# A helical minibinder against a Pseudomonas YybH family protein

We start with an 86-residue minibinder that lays its second and third helices against a YybH family protein from an unclassified Pseudomonas.

Target sequence: MSRQNPVLSASNAWIEHFNQGDASACAAGYSEDASLAAAPFGRFSGREAIHGFWQNILDLGFSNLTYHDVRLHVIDEDSALLSANWSMNKASGVISKELWVRGADNTWRLAEDDFTVLAQFAEPPAEHK

Starting design: SSEVERILRSMSAEELSFLAVYLMNKLDEIAGTLTEEERRRHREIKERFRRLSRALDRTRDPEERERIRRELREVVREFLRILGNR

The predicted pose of the binder on its target:
């Protein structure tokens, strides 16, 4: 199985945008009317609110996002559900639901996103080479 | 209230930071309902919060972390004060 599912490709691209510090690109990964539940931080409706949320998170120094234990459930040719565990430099948690949908422009975007922070910790000291 | 203050005094810098993220985003959501003075204060508090968050990431000195923790508690109080005027 060498070909990647287009939802997994879109999810990986989103993670790259976050790790590049690009809140605008992160927001563009959502549908215009998408919803984000981001416990404990709040709930955000629409791309503009979601953009502001990710900009705030990036401005506060959250970085180095990875997903692991990714589970994908294909609903139909235009929709899929993703769940995972995630970790960052100073927090970790779970994604209970990412609803990915394919739009008329053939682009996959998040219609619903529900994640929870489960742990918060101090960023480890930078190591010298 | 005195119960809120007791809770805030018991919170770690990381817990205060997460609460401040919640409050900051709540104020962003309702920014259109704020007065110009309240919007100005919100912008100033956000900038201070951003600087404190970065400073917390850069230091392991317990005394400096405790000073940042106290300043983060003040950030939370300021956000709460603006929200409380609603």

Helix 2 covers a largely hydrophobic patch that includes the target's Pro40, Phe41, Phe44 and Phe62. Helix 3 runs past the target's Asp59, Leu60 and Gly61 and reaches its Lys90. Nothing here is measured: the structures and all effects on binding are computed. Each trial makes a substitution in the binder, starting from the best design so far.

## Helix 3 at the target's Leu60 and Lys90

Our first trial is F49H, where the binder's Phe49 rests against the target's Leu60. It is predicted to impair binding severely. The model cannot place the variant with confidence, perhaps because a smaller, polar ring is a poor partner for leucine.

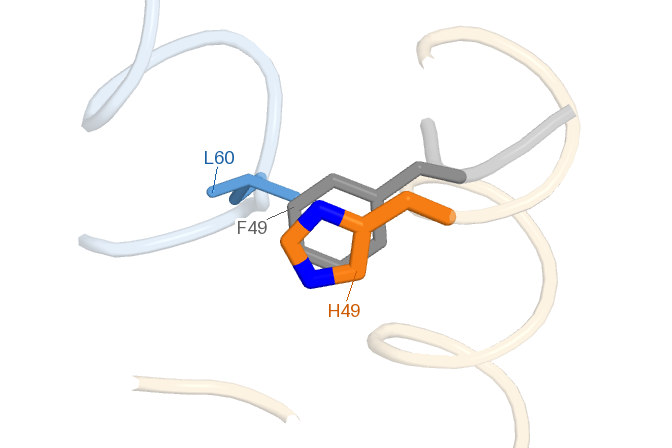
F49H beside the target's Leu60, with the old side chain gray, the new one orange and target residues blue. Throughout, dashed lines are the polar contacts of just the one model drawn; only those that persist from model to model count as bonds in the text.

Next is D57Y. The binder's Asp57 forms a salt bridge with the target's Lys90, but also lies near the like charge of its Glu123. Predicted affinity decreases sharply, and no reliable arrangement emerges. Losing the salt bridge may cost more than relieving the repulsion saves.

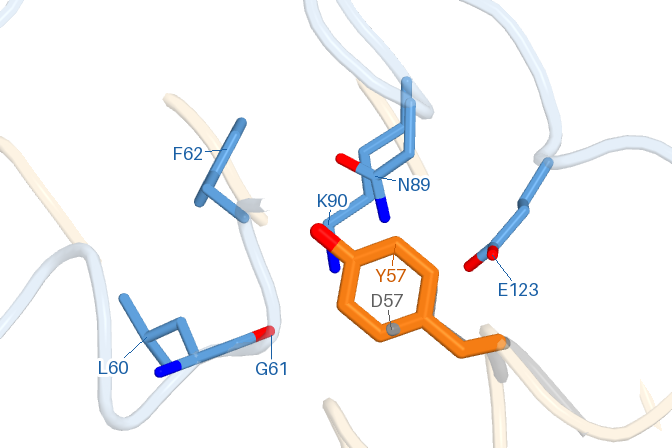
D57Y, laid onto the earlier design's pose, near the target's Leu60, Lys90 and Glu123.

D57V replaces that same Lys90 partner with something small and nonpolar. This is a large predicted loss, again with an uncertain pose. Since valine fares badly too, tyrosine's bulk is unlikely to be the whole explanation.

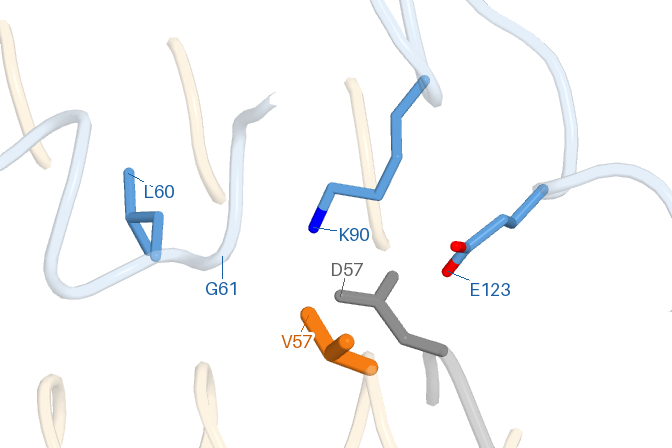
D57V with the target's Leu60, Gly61, Lys90 and Glu123.

## Helix 2 at the target's Phe41

V21A trims the binder's Val21, which leans on the target's Phe41. The variant is far inferior by the score. It has no dependable placement, and alanine probably leaves too little side chain to fill this spot.

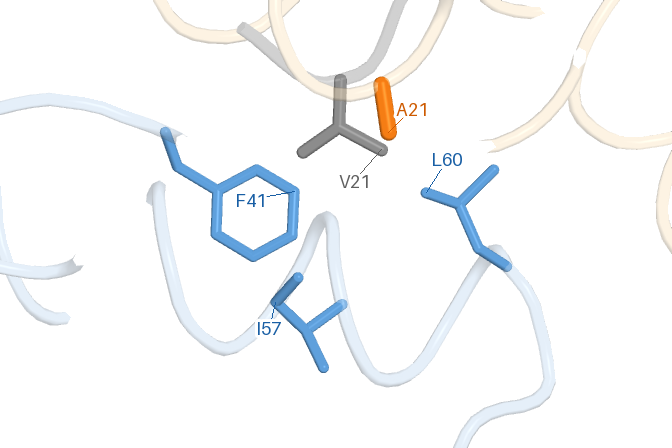
V21A near the target's Phe41, Ile57 and Leu60.

V21M puts a longer side chain in place of that valine beside Phe41. It is predicted to improve binding, and we carry it forward. Met21 keeps the contact with the target's Phe41 and adds Leu60 and Phe62. Its flexible chain seems to reach hydrophobic surface that shorter residues miss.

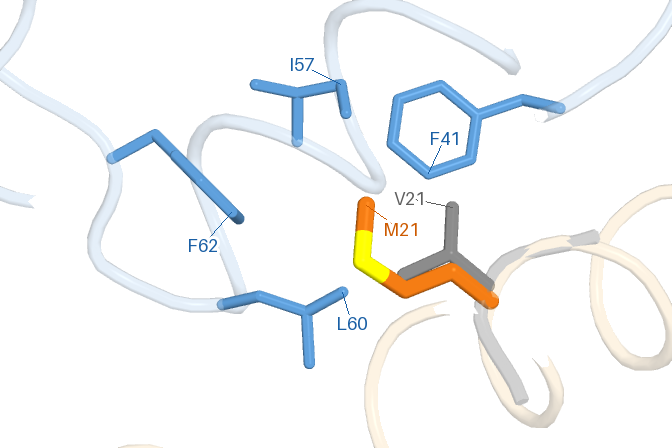
V21M among the target's Phe41, Ile57, Leu60 and Phe62.

## Positions without steady target contacts

F79K changes the binder's Phe79, in helix 4, which has no consistent contact with the target. Predicted affinity decreases steeply, and the pose becomes uncertain. Interface contacts do not explain this; the phenylalanine may support the binder's own fold.

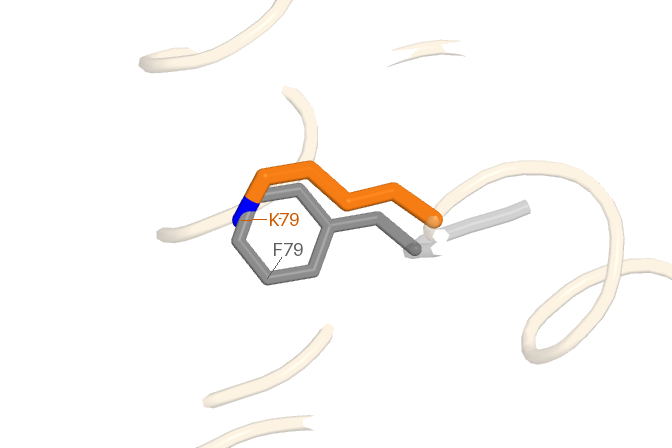
F79K, with no target residue close enough to draw.

E29A removes the charge of the binder's Glu29, in helix 2, also without a lasting target partner. We get a predicted gain, so Ala29 joins Met21. Alanine makes no steady contact either, leaving the cause open, though its preference for helices may help.

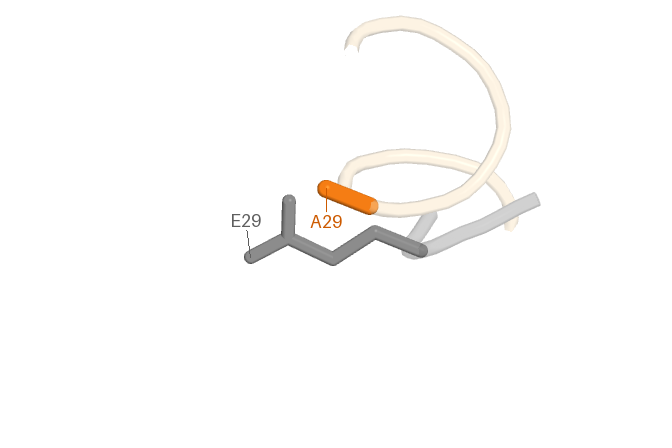
E29A, with no target residue within drawing range.

## Back to the target's Lys90

D57P puts proline in place of the binder's Asp57, which still pairs with the target's Lys90. The predicted loss is large. The binder shifts: Pro57 meets the target's Leu60 and Gly61, while Met21 leaves Leu60 and Phe62 for Asn56. A new salt bridge from the binder's Arg54 to the target's Asp59 apparently cannot compensate. Proline may distort the helix, but what all three replacements share is the missing negative charge.

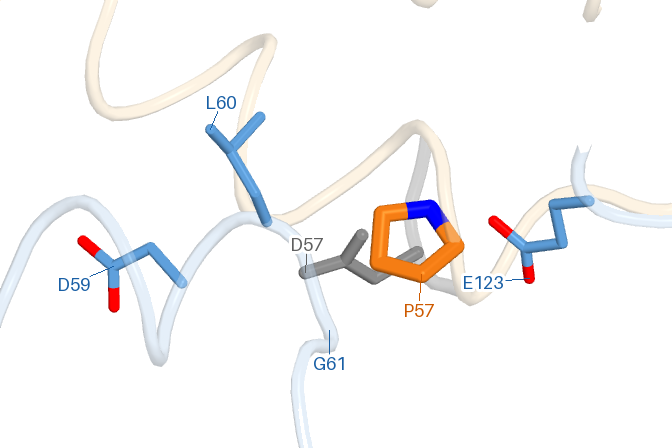
D57P, with the old binder laid onto the new pose, near the target's Asp59, Leu60, Gly61 and Glu123.

## Helix 2 at the target's Phe44 and Asn56

Now consider N25F. The binder's Asn25 touches the target's Phe44 and hydrogen-bonds to its Asn56. Predicted affinity increases greatly, and this becomes the best design so far.

Phe25 nestles against the target's Phe41, Phe44, Phe53, Asn56 and Ile57. Elsewhere, the binder's Glu14 picks up the target's Phe121 and Ala122, while its Phe18 loses Phe62 and its Asp28 loses a hydrogen bond to Asn56. Filling an aromatic hollow with a ring likely outweighs the hydrogen bonds given up.

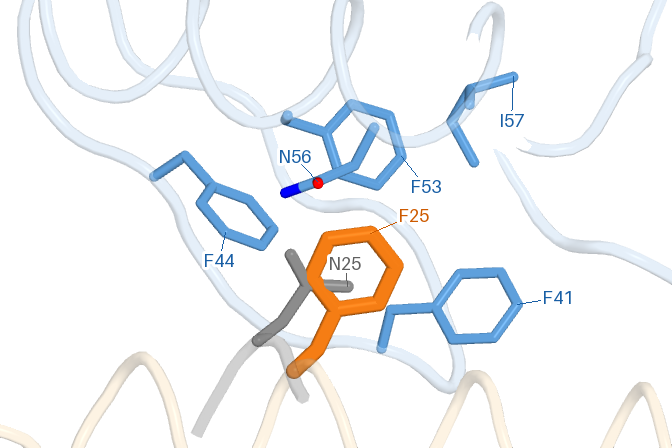
N25F among the target's Phe41, Phe44, Phe53, Asn56 and Ile57.

## Helix 3 along the target's backbone

S53I replaces the binder's Ser53, which touches the target's Leu60 and now hydrogen-bonds to both that residue's backbone and Lys90. The substitution is predicted to impair binding. Isoleucine still touches Leu60 but makes neither hydrogen bond, suggesting that the hydroxyl matters.

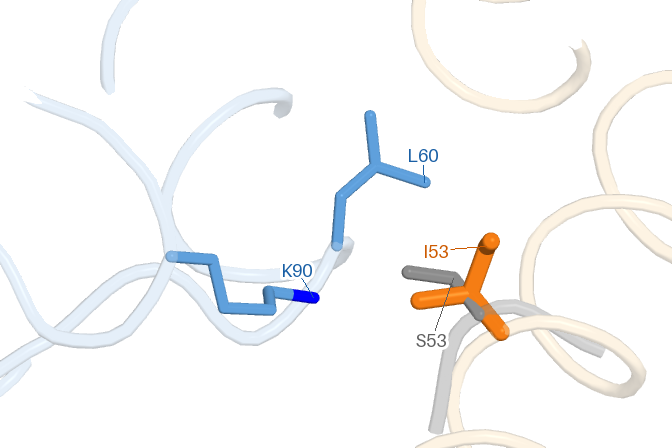
S53I beside the target's Leu60 and Lys90.

R54E reverses the charge of the binder's Arg54, a hydrogen-bond donor to the backbone of the target's Asp59. The result is inferior by the score. Glu54 finds no stable partner, and the binder's Glu14 loses the target's Phe121. Glutamate cannot donate that bond and may be repelled by Asp59.

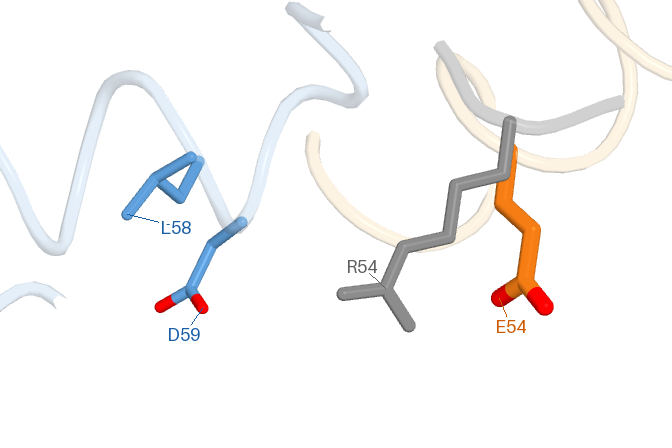
R54E near the target's Leu58 and Asp59.

## Hydrophobic contacts on both helices

F25L swaps in leucine for the binder's Phe25, in the hollow lined by the target's Phe41, Phe44, Phe53, Asn56 and Ile57. Predicted affinity decreases markedly. Leucine retains only Phe41 and Phe53, and the binder's Ser53 loses its bond to the target's Lys90, although Asp28 regains its bond to the target's Asn56. This site seems to need the ring's size and shape as well as its hydrophobicity.

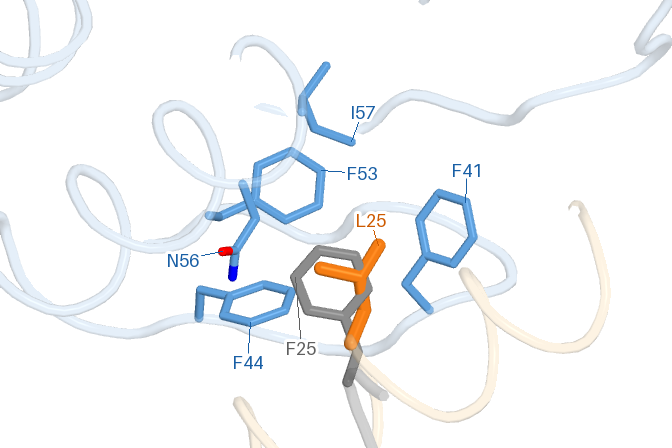
F25L with the target's Phe41, Phe44, Phe53, Asn56 and Ile57.

F49I returns to the binder's Phe49, lying against the target's Leu60. It brings a large predicted loss. Isoleucine only grazes Leu60, and the binder's Glu14 again loses the target's Phe121. Polarity alone cannot account for this position, so reach probably matters.

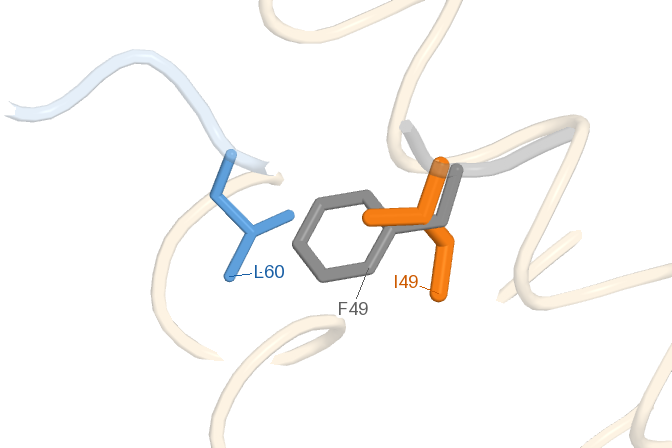
F49I beside the target's Leu60.

Y22V shrinks the binder's Tyr22, which now sits on the target's Pro40. Predicted affinity is essentially unchanged, and we keep tyrosine. Valine touches the target's Pro40 and Phe41, so a modest nonpolar surface may suffice here.

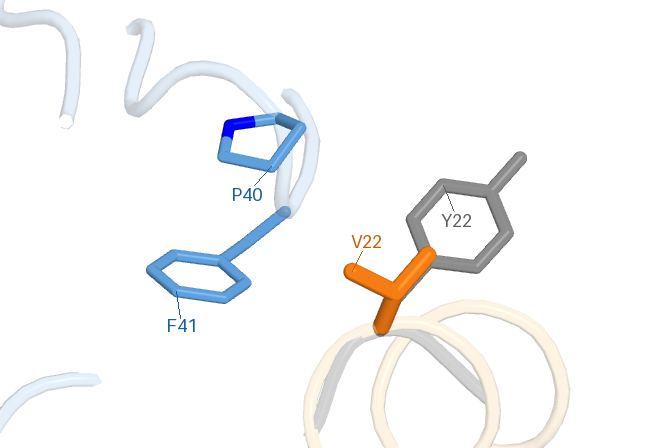
Y22V near the target's Pro40 and Phe41.

## Around the target's Leu60

S53F puts a ring in place of the binder's Ser53, the hydrogen-bond partner of the target's Leu60 backbone and Lys90. It is far inferior by the score. The ring touches the target's Leu60, Phe62 and Lys90, but both bonds disappear, as with isoleucine. The binder's Glu14 and Phe18 also lose the target's Phe121 and Val117, respectively, hinting that the added bulk disturbs the wider fit.

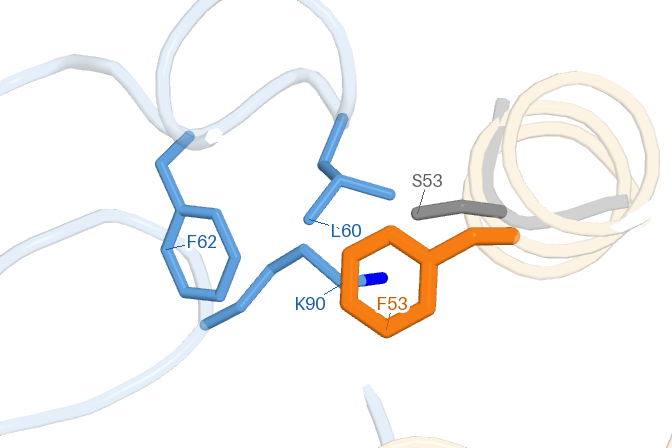
S53F among the target's Leu60, Phe62 and Lys90.

F49S exchanges the binder's Phe49, still against the target's Leu60, for a small polar residue. It is predicted to impair binding greatly. Serine hardly reaches Leu60. Taken with histidine and isoleucine, this suggests a need for a large hydrophobic side chain.

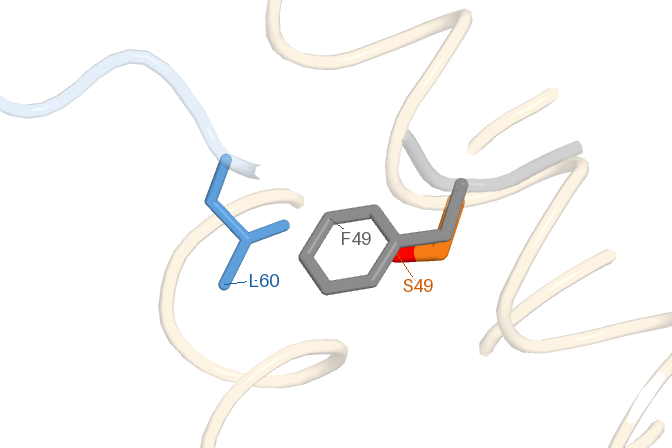
F49S beside the target's Leu60.

## The whole interface

The best design overall carries V21M+N25F+E29A. It is far superior to the start by the score, and its interface is modelled with confidence.

Final design: SSEVERILRSMSAEELSFLAMYLMFKLDAIAGTLTEEERRRHREIKERFRRLSRALDRTRDPEERERIRRELREVVREFLRILGNR

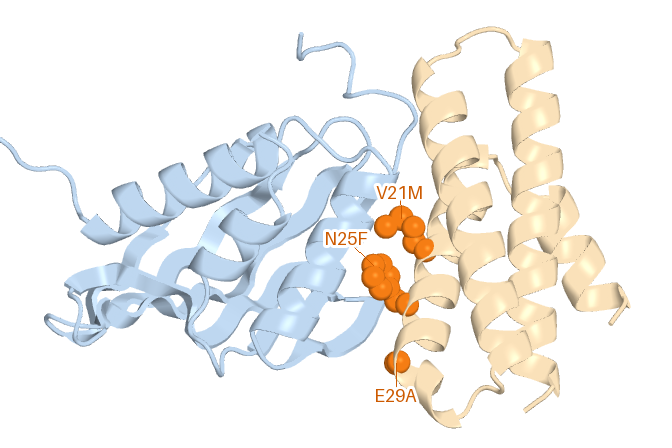
The final complex, with the target pale blue, the binder pale orange and side chains that differ from the start as orange spheres.

So what does this target want? On the binder's helix 2, the predictions favor a long, flexible hydrophobic residue at 21, spanning the target's Phe41, Leu60 and Phe62, and an aromatic ring at 25, in the hollow by its Phe41, Phe44 and Phe53. Position 22 tolerates valine, and alanine is preferred to glutamate at 29. The binder's Glu14 and Phe18 also contribute contacts but remain untested.

On helix 3, the predictions favor phenylalanine at 49 against the target's Leu60, followed by specific polar partners: a small hydroxyl at 53 for the Leu60 backbone and Lys90, a donor such as arginine at 54 for the Asp59 backbone, and a negative charge at 57 for Lys90.

They argue against smaller residues at binder positions 21, 25 and 49, hydrophobic replacements at 53 and 57, an acid at 54, and lysine in place of Phe79, even though that residue has no steady contact with the target.